User: The target is the DUF2200 domain-containing protein from Bullifex, possibly just one domain of it: MDMEKLFNFKLSKIYPLLVAKAQKKNRSEEEVIACIIWLTGYDEEKIKNILLSDITYKDFFVNAPCMNEKRYLVKGSICGIKIEAIEDPIYKDIRILDKLIDDLAKGKSLEKLLP

The starting nanobody, numbered sequentially along its chain, is: QVQLQESGGGLVQAGGSLRLSCAASGSRVDLGVMGWYRQAPGKEREFVAGIDVFRVTKYADSVKGRFTISRDNAKNTVYLQMNSLKPEDTAVYYCAVLLGLFGSRRLSDPDEVNYWGQGTQVTVSS

Predicted starting complex, target first:
């Protein structure tokens, strides 16, 4: 895995992919934002401003106000990667967000996803 | 929208080789997971191989060691090098695209596929 390439993607290019994945399964952009708020501690206004910037995916997580400690309850695999086995903390957080959106797209309620 | 153009199919003797290509164009295709499915007469469409933007690959067990998937990110083109072909490899081969950064394994679920090609026939004679 080329983590440096992943880390240097602009969040503004990544975010629409997360929304599109959810919307394909009739989940809303607001629900995606709720997952991001829960995970990172950013509020909605800050997320909207960040999406207008050139922030990288890595710096989005590095600059997060309060990464939720309950995020380690997010377990299992996505695309053949076990989240709990990931050592790099930024890569782990990227994969946690991807898993949250995958589960959202599979129909899980926000109440179950975001304890 | 994404447009897919497959090429490289044909007739080949058992033990031979073919190389399939699929060129993708359209919005966000540069962030797409690309790959191949195949469908033999009277059978269900089955996953063959997938490759994500980071060149992480997934292969069906039946083709491991014989087929190699690769991609040219500048051309948004995926290739399937098919070696040691067998009569059971005879099928229509379909290009498949899923929009997302990760998901060479996700591409193996046909419900996750966003776009399909028209297909190209591969026939392997004994």
């Amino acid at each position: 895995m080329d983590m440096e390439k992943l880390f240097n993607f602009k969040l503004s290019k990544i975010y629409p992919l997360l929304v599109a994945k959810a919307q394909k399964k009739n989940r809303s952009e607001e629900e995606v934002i709720a997952c991001i708020i829960w995970l990172t501690g950013y509020d909605e206004e800050k997320i909207k401003n960040i999406l207008l910037s050139d922030i990288t995916y890595k710096d989005f997580f590095v600059n997060a106000p309060c990464m939720n400690e309950k995020r380690y309850l997010v377990k299992g695999s996505i695309c053949g990667i076990k989240i709990e086995a990931i050592e790099d903390p930024i890569y782990k957080d990227i994969r946690i967000l991807d898993k949250l959106i995958d589960d959202l797209a599979k129909g899980k309620s926000l109440e179950k996803l975001l304890p | 929208q994404v447009q897919l153009q497959e090429s490289g199919g044909g007739l080949v003797q058992a033990g031979g080789s073919l190389r399939l290509s699929c060129a993708a164009s359209g919005s966000r295709v540069d962030l797409g997971v690309m790959g191949w499915y195949r469908q033999a007469p009277g059978k269900e469409r089955e996953f063959v191989a997938g490759i994500d933007v980071f060149r992480v690959t997934k292969y069906a067990d039946s083709v491991k060691g014989r087929f190699t998937i690769s991609r040219d990110n500048a051309k948004n083109t995926v290739y399937l090098q098919m070696n040691s072909l067998k009569p059971e490899d005879t099928a229509v081969y379909y290009c498949a695209v899923l929009l997302g950064l990760f998901g060479s394994r996700r591409l193996s679920d046909p419900d996750e596929v966003n776009y399909w090609g028209q297909g190209t026939q591969v026939t392997v004679s004994s």

None of these binders has been made or tested, so all structures and binding effects are predictions. What does the nanobody substitution V33I do in the first round?

Model: V33, in CDR1, has no consistent contact with the target. With isoleucine, predicted affinity rises sharply, and this becomes the best design so far. I33 makes no consistent contact either, but the binder's V53 gains a backbone hydrogen bond with target K5, F102 meets target D98, and S104 meets target C79. The binder's D30 loses its salt bridge to target K13. The larger side chain may act indirectly, by settling the loops.

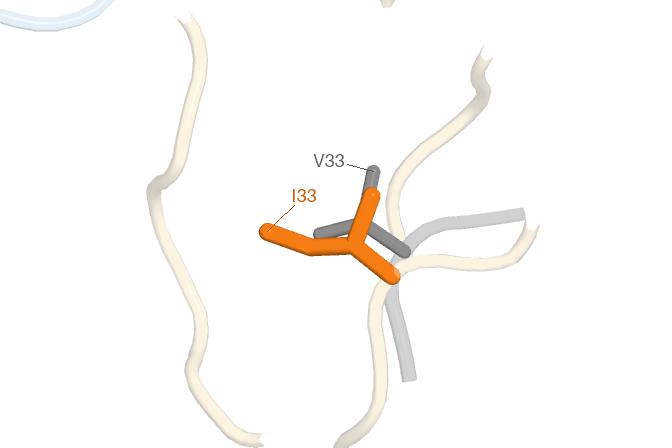
V33I has no target residue near enough to draw; in the close-ups, the old side chain is gray, the new one orange and target residues blue. Dashes in these pictures mark polar contacts in a single prediction; a bond that most other predictions lack is treated as absent in the text.

User: With I33 kept, what about L99D?

Model: The binder's L99, in CDR3, rests against target L17. The variant is predicted to bind far worse and cannot be placed reliably on the target. A charged carboxylate is probably a poor partner for that leucine.

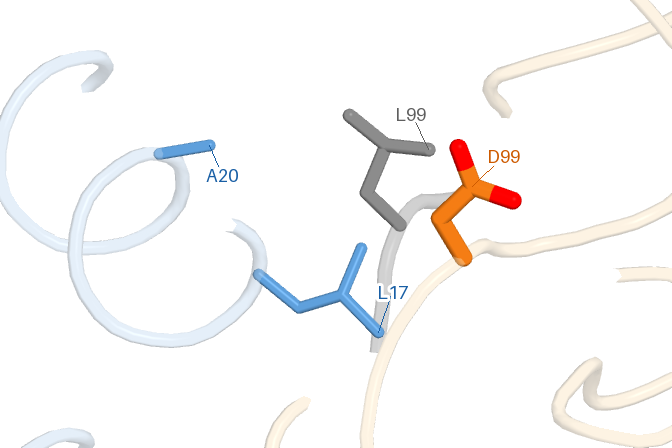
L99D is shown with target L17 and A20.

User: And the opposite charge, L99K?

Model: This replaces the same leucine lying against target L17. It too is predicted to weaken binding greatly, leaving the binding mode uncertain. Since both charges fare badly, the loss of a compact nonpolar side chain is the likely cause.

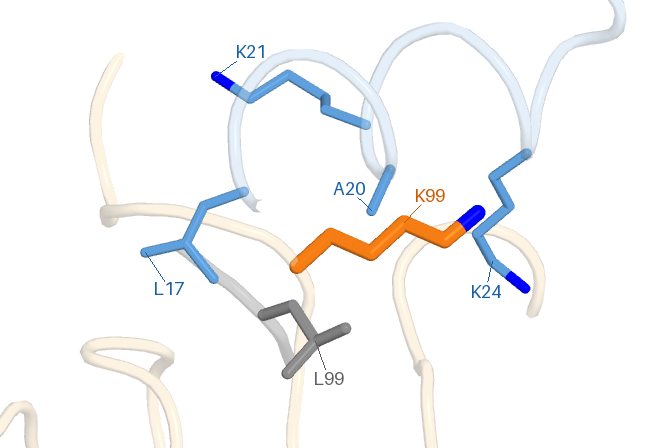
L99K, laid onto the earlier design's pose, is shown with target L17, A20, K21 and K24.

User: What happens with F102H?

Model: The binder's F102, in CDR3, nestles among target L6, I94, R95 and D98. Predicted affinity falls steeply, and no dependable complex emerges. Histidine is smaller and more polar, so it probably suits L6 and I94 less well than a phenyl ring does.

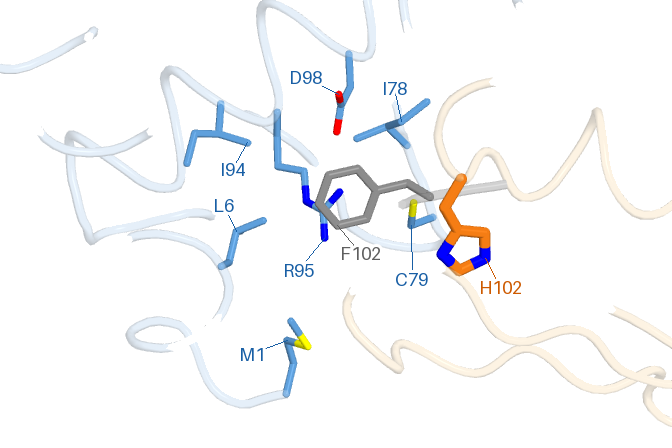
F102H is shown with target M1, L6, I78, C79, I94, R95 and D98.

User: How about L99F together with F102Y?

Model: Binder L99 contacts target L17, and binder F102 contacts target L6, I94, R95 and D98. The pair ranks far lower, with no trustworthy placement. Extra bulk at 99 or a hydroxyl at 102 could be hard to accommodate, but their effects cannot be separated.

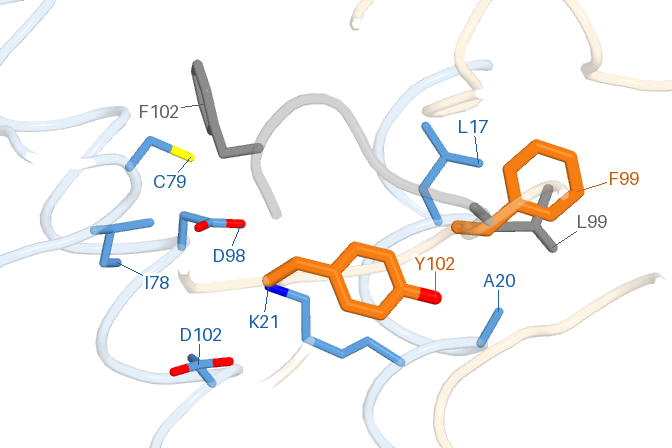
L99F and F102Y, laid onto the earlier design's pose, are shown with target L17, A20, K21, I78, C79, D98 and D102.

User: What does S104I do?

Model: The binder's S104, in CDR3, sits against target C79. Isoleucine is predicted to bind worse. It only grazes C79, and the binder loses both the V53 hydrogen bond to target K5 and the R105 salt bridge to target D102. A branched side chain may shift the loop.

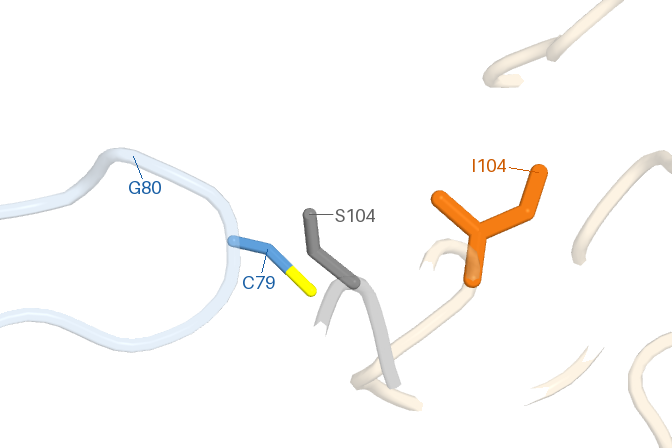
S104I is shown with target C79 and G80.

User: And L101G with F102W?

Model: In CDR3, L101 lies against target F9 and I14, while its neighbor F102 meets target L6, I94, R95 and D98. This variant ranks much lower, and its position on the target is unresolved. Glycine removes a hydrophobic side chain and tryptophan may crowd its site; either could be responsible.

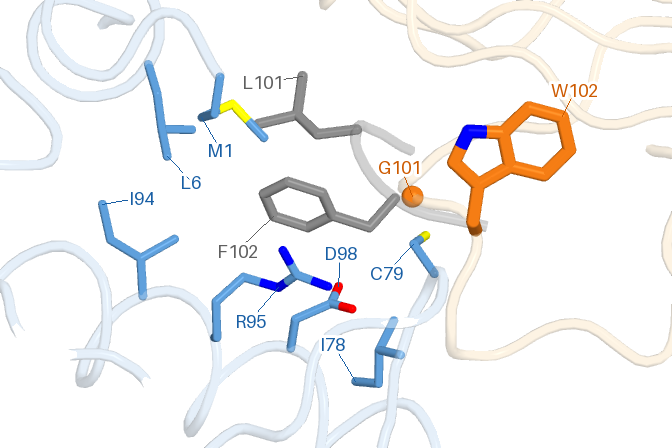
L101G and F102W, laid onto the earlier design's pose, are shown with target M1, L6, I78, C79, I94, R95 and D98.

User: What comes of F54D and R105Q?

Model: The binder's F54, in CDR2, covers target M1, K5, L6 and F9. Its R105, in CDR3, forms a salt bridge with target D102 and lies against the similarly charged target K106. Predicted affinity falls a long way, and no reliable pose remains. Swapping a ring for a charge on a mostly nonpolar patch is a plausible cause, though R105Q also removes a charge pair.

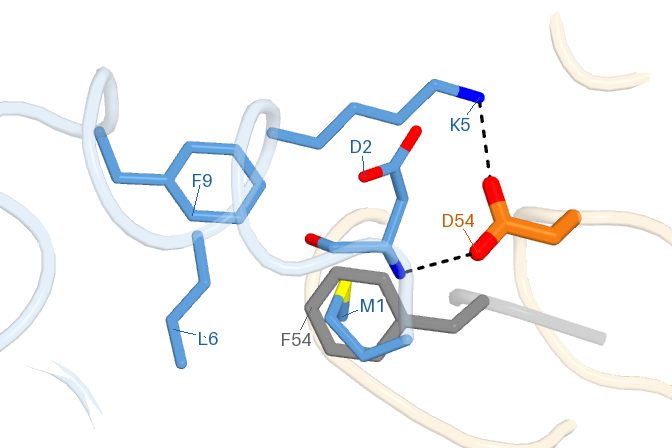
F54D is shown with target M1, D2, K5, L6 and F9.

User: What about L101F plus V113A?

Model: Binder L101 contacts target F9 and I14, and V113, also in CDR3, has a backbone hydrogen bond with target K24. Together the substitutions are predicted to weaken binding severely, with no clear binding mode. Phenylalanine may not fit the leucine's space, or alanine may support the loop less well.

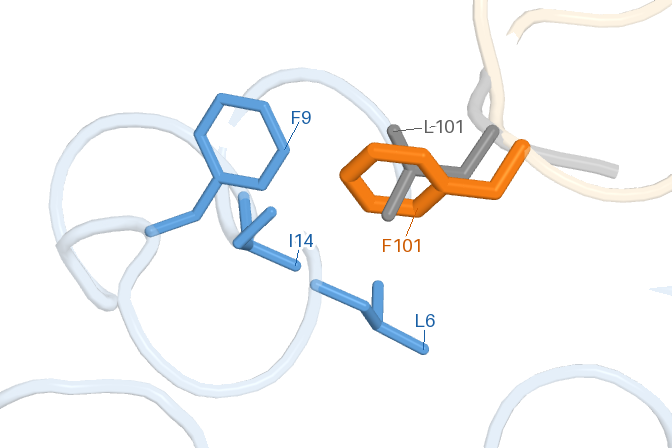
L101F is shown with target L6, F9 and I14.

User: How does N114S fare?

Model: The binder's N114, in CDR3, only brushes target K24. The variant is predicted to bind far worse. Serine brushes K24 too, while binder V53 loses its hydrogen bond to target K5 and binder R105 leaves target K106. The local contacts do not explain so large a drop.

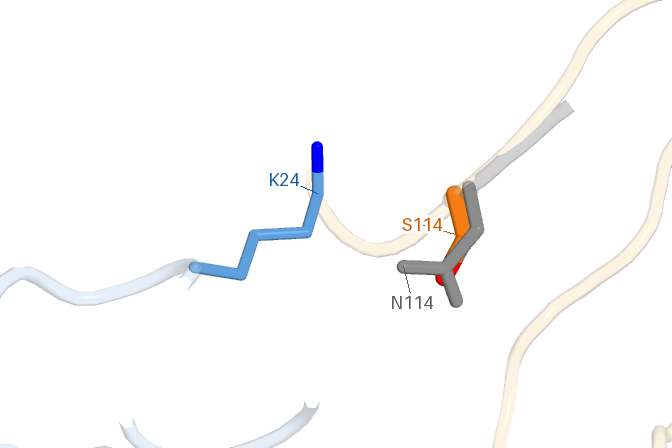
N114S is shown with target K24.

User: And S104V with E112Q?

Model: In CDR3, S104 meets target C79, and E112 forms a salt bridge with target K25. The combination ranks far lower. Valine keeps the C79 contact, but glutamine merely skims target K24 and K25, and binder R105 loses its contacts with target D102 and K106. The missing charge pair may matter, as may branching at 104, which also fares poorly with isoleucine.

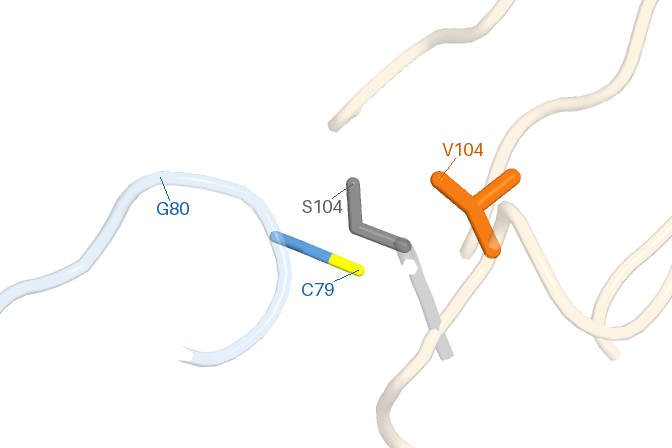
S104V is shown with target C79 and G80.

User: What do R28L and G100S do?

Model: The binder's R28, in CDR1, lightly touches target P16 and L17, and G100, in CDR3, lightly touches L17. Predicted affinity rises, and both substitutions carry forward in the best design so far. L28 settles against P16, while S100 grazes target L17 and K21. Binder V53, L99 and F102 gain contacts with target F9, A20 and M1, respectively. Binder S104 leaves target C79, and R105 leaves target D102 and K106. Leucine plausibly suits the nonpolar P16 better than arginine, but neither substitution can be credited alone.

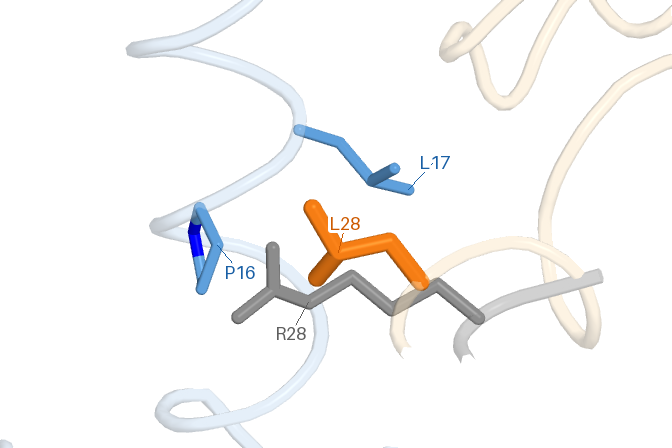
R28L is shown with target P16 and L17.

User: On that design, what about N114H?

Model: Binder N114 still has only a glancing contact with target K24. Predicted affinity is about unchanged, so the substitution is not kept. Histidine lies against target A20 and K24 and hydrogen bonds to the A20 backbone. Salt bridges form from binder D30 to target K13 and from binder R106 to target D102, and binder L101 reaches target L6. However, binder D111 loses its backbone hydrogen bond with K24, which may offset the gains.

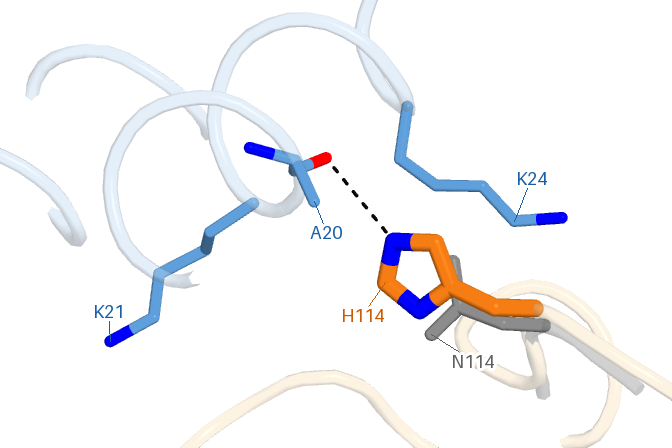
N114H is shown with target A20, K21 and K24.

User: And N114H combined with G103A?

Model: In CDR3, G103 skims target I78 and C79, and N114 skims target K24. The pair ranks about level with the best design so far and is not kept. Alanine touches the same residues just as lightly. H114 again meets K24 and bonds to the target's A20 backbone, and binder D111 again loses its bond. The added methyl seems to make little difference.

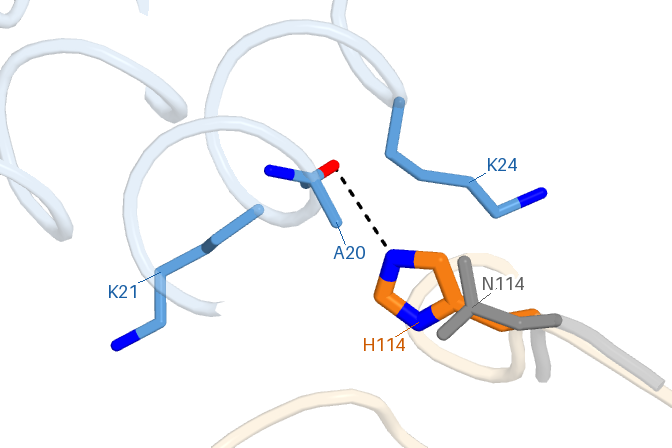
N114H is shown with target A20, K21 and K24.

User: What does L98G do?

Model: The binder's L98, in CDR3, makes no lasting contact with the target. Glycine is predicted to weaken binding greatly. It makes no lasting contact either, but binder F54 leaves target K5 and binder E112 loses its salt bridge to target K25. New contacts from binder L101 to target L6, and from binder R105 and R106 to target C79, do not compensate. The leucine probably braces the loop from within.

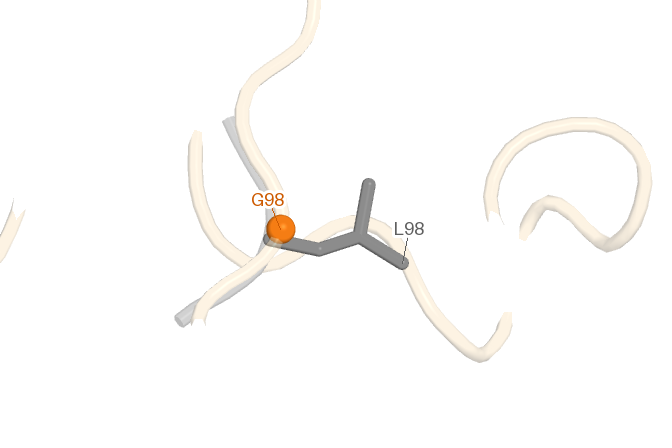
L98G is shown, with no target residue near enough to draw.

User: How about G32S?

Model: The binder's G32, in CDR1, has no regular contact with the target. The variant is predicted to bind better and becomes the best design so far. Serine just reaches target L17, while binder L99 loses its contact with that residue. These contacts hardly explain the gain; replacing glycine may steady CDR1.

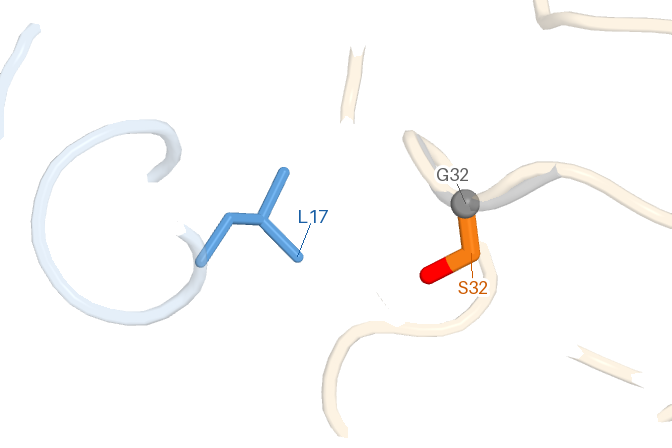
G32S is shown with target L17.

User: And D30E on that design?

Model: The binder's D30, in CDR1, grazes target K13. Predicted affinity stays about the same, so D30 remains. The longer glutamate lies along K13 and forms a salt bridge with it. That pairing may gain little over contact with water.

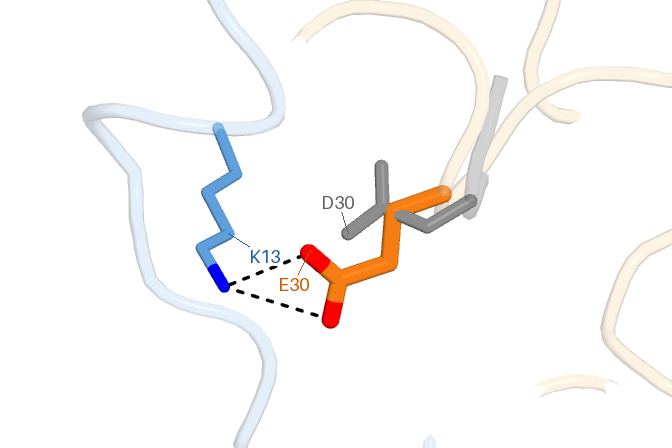
D30E is shown with target K13.

User: Which design is best overall?

Model: The one carrying R28L, G32S, V33I and G100S, which is predicted to bind far better than the start and has a confidently modelled interface: QVQLQESGGGLVQAGGSLRLSCAASGSLVDLSIMGWYRQAPGKEREFVAGIDVFRVTKYADSVKGRFTISRDNAKNTVYLQMNSLKPEDTAVYYCAVLLSLFGSRRLSDPDEVNYWGQGTQVTVSS

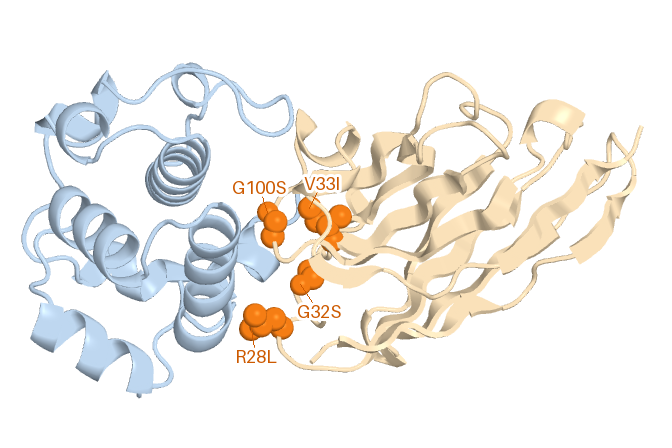
The final complex shows the target in pale blue, the binder in pale orange, and side chains that differ from the start as orange spheres.

User: What does this target want from a binder?

Model: The predictions favor hydrophobic side chains across its helical surface. Binder L28 and L31 cover target L17, reaching P16 and F9 respectively. Binder V53, F54 and L101 gather around target F9, with F54 extending to M1, K5 and L6, and L101 to I14. Binder L99 meets target A20, and F102 sits among target M1, L6, I94, R95 and D98.

Polar contacts complete the modelled interface. The binder's acidic E112 pairs with target K25, and its basic R106 with target D102. Backbone hydrogen bonds link binder V53 to target K5, and binder D111 and V113 to target K24. Residues with little or no contact matter too, with the predictions favoring S32, I33 and L98 in the binder.

They argue against a charge at binder position 99, histidine at 102, isoleucine at 104, glycine at 98 and serine at 114. Replacing F54, L101 or E112, or enlarging F102, also looks risky, though that evidence comes only from paired substitutions. Extra polar contacts from binder position 30 or 114 bring no clear predicted gain.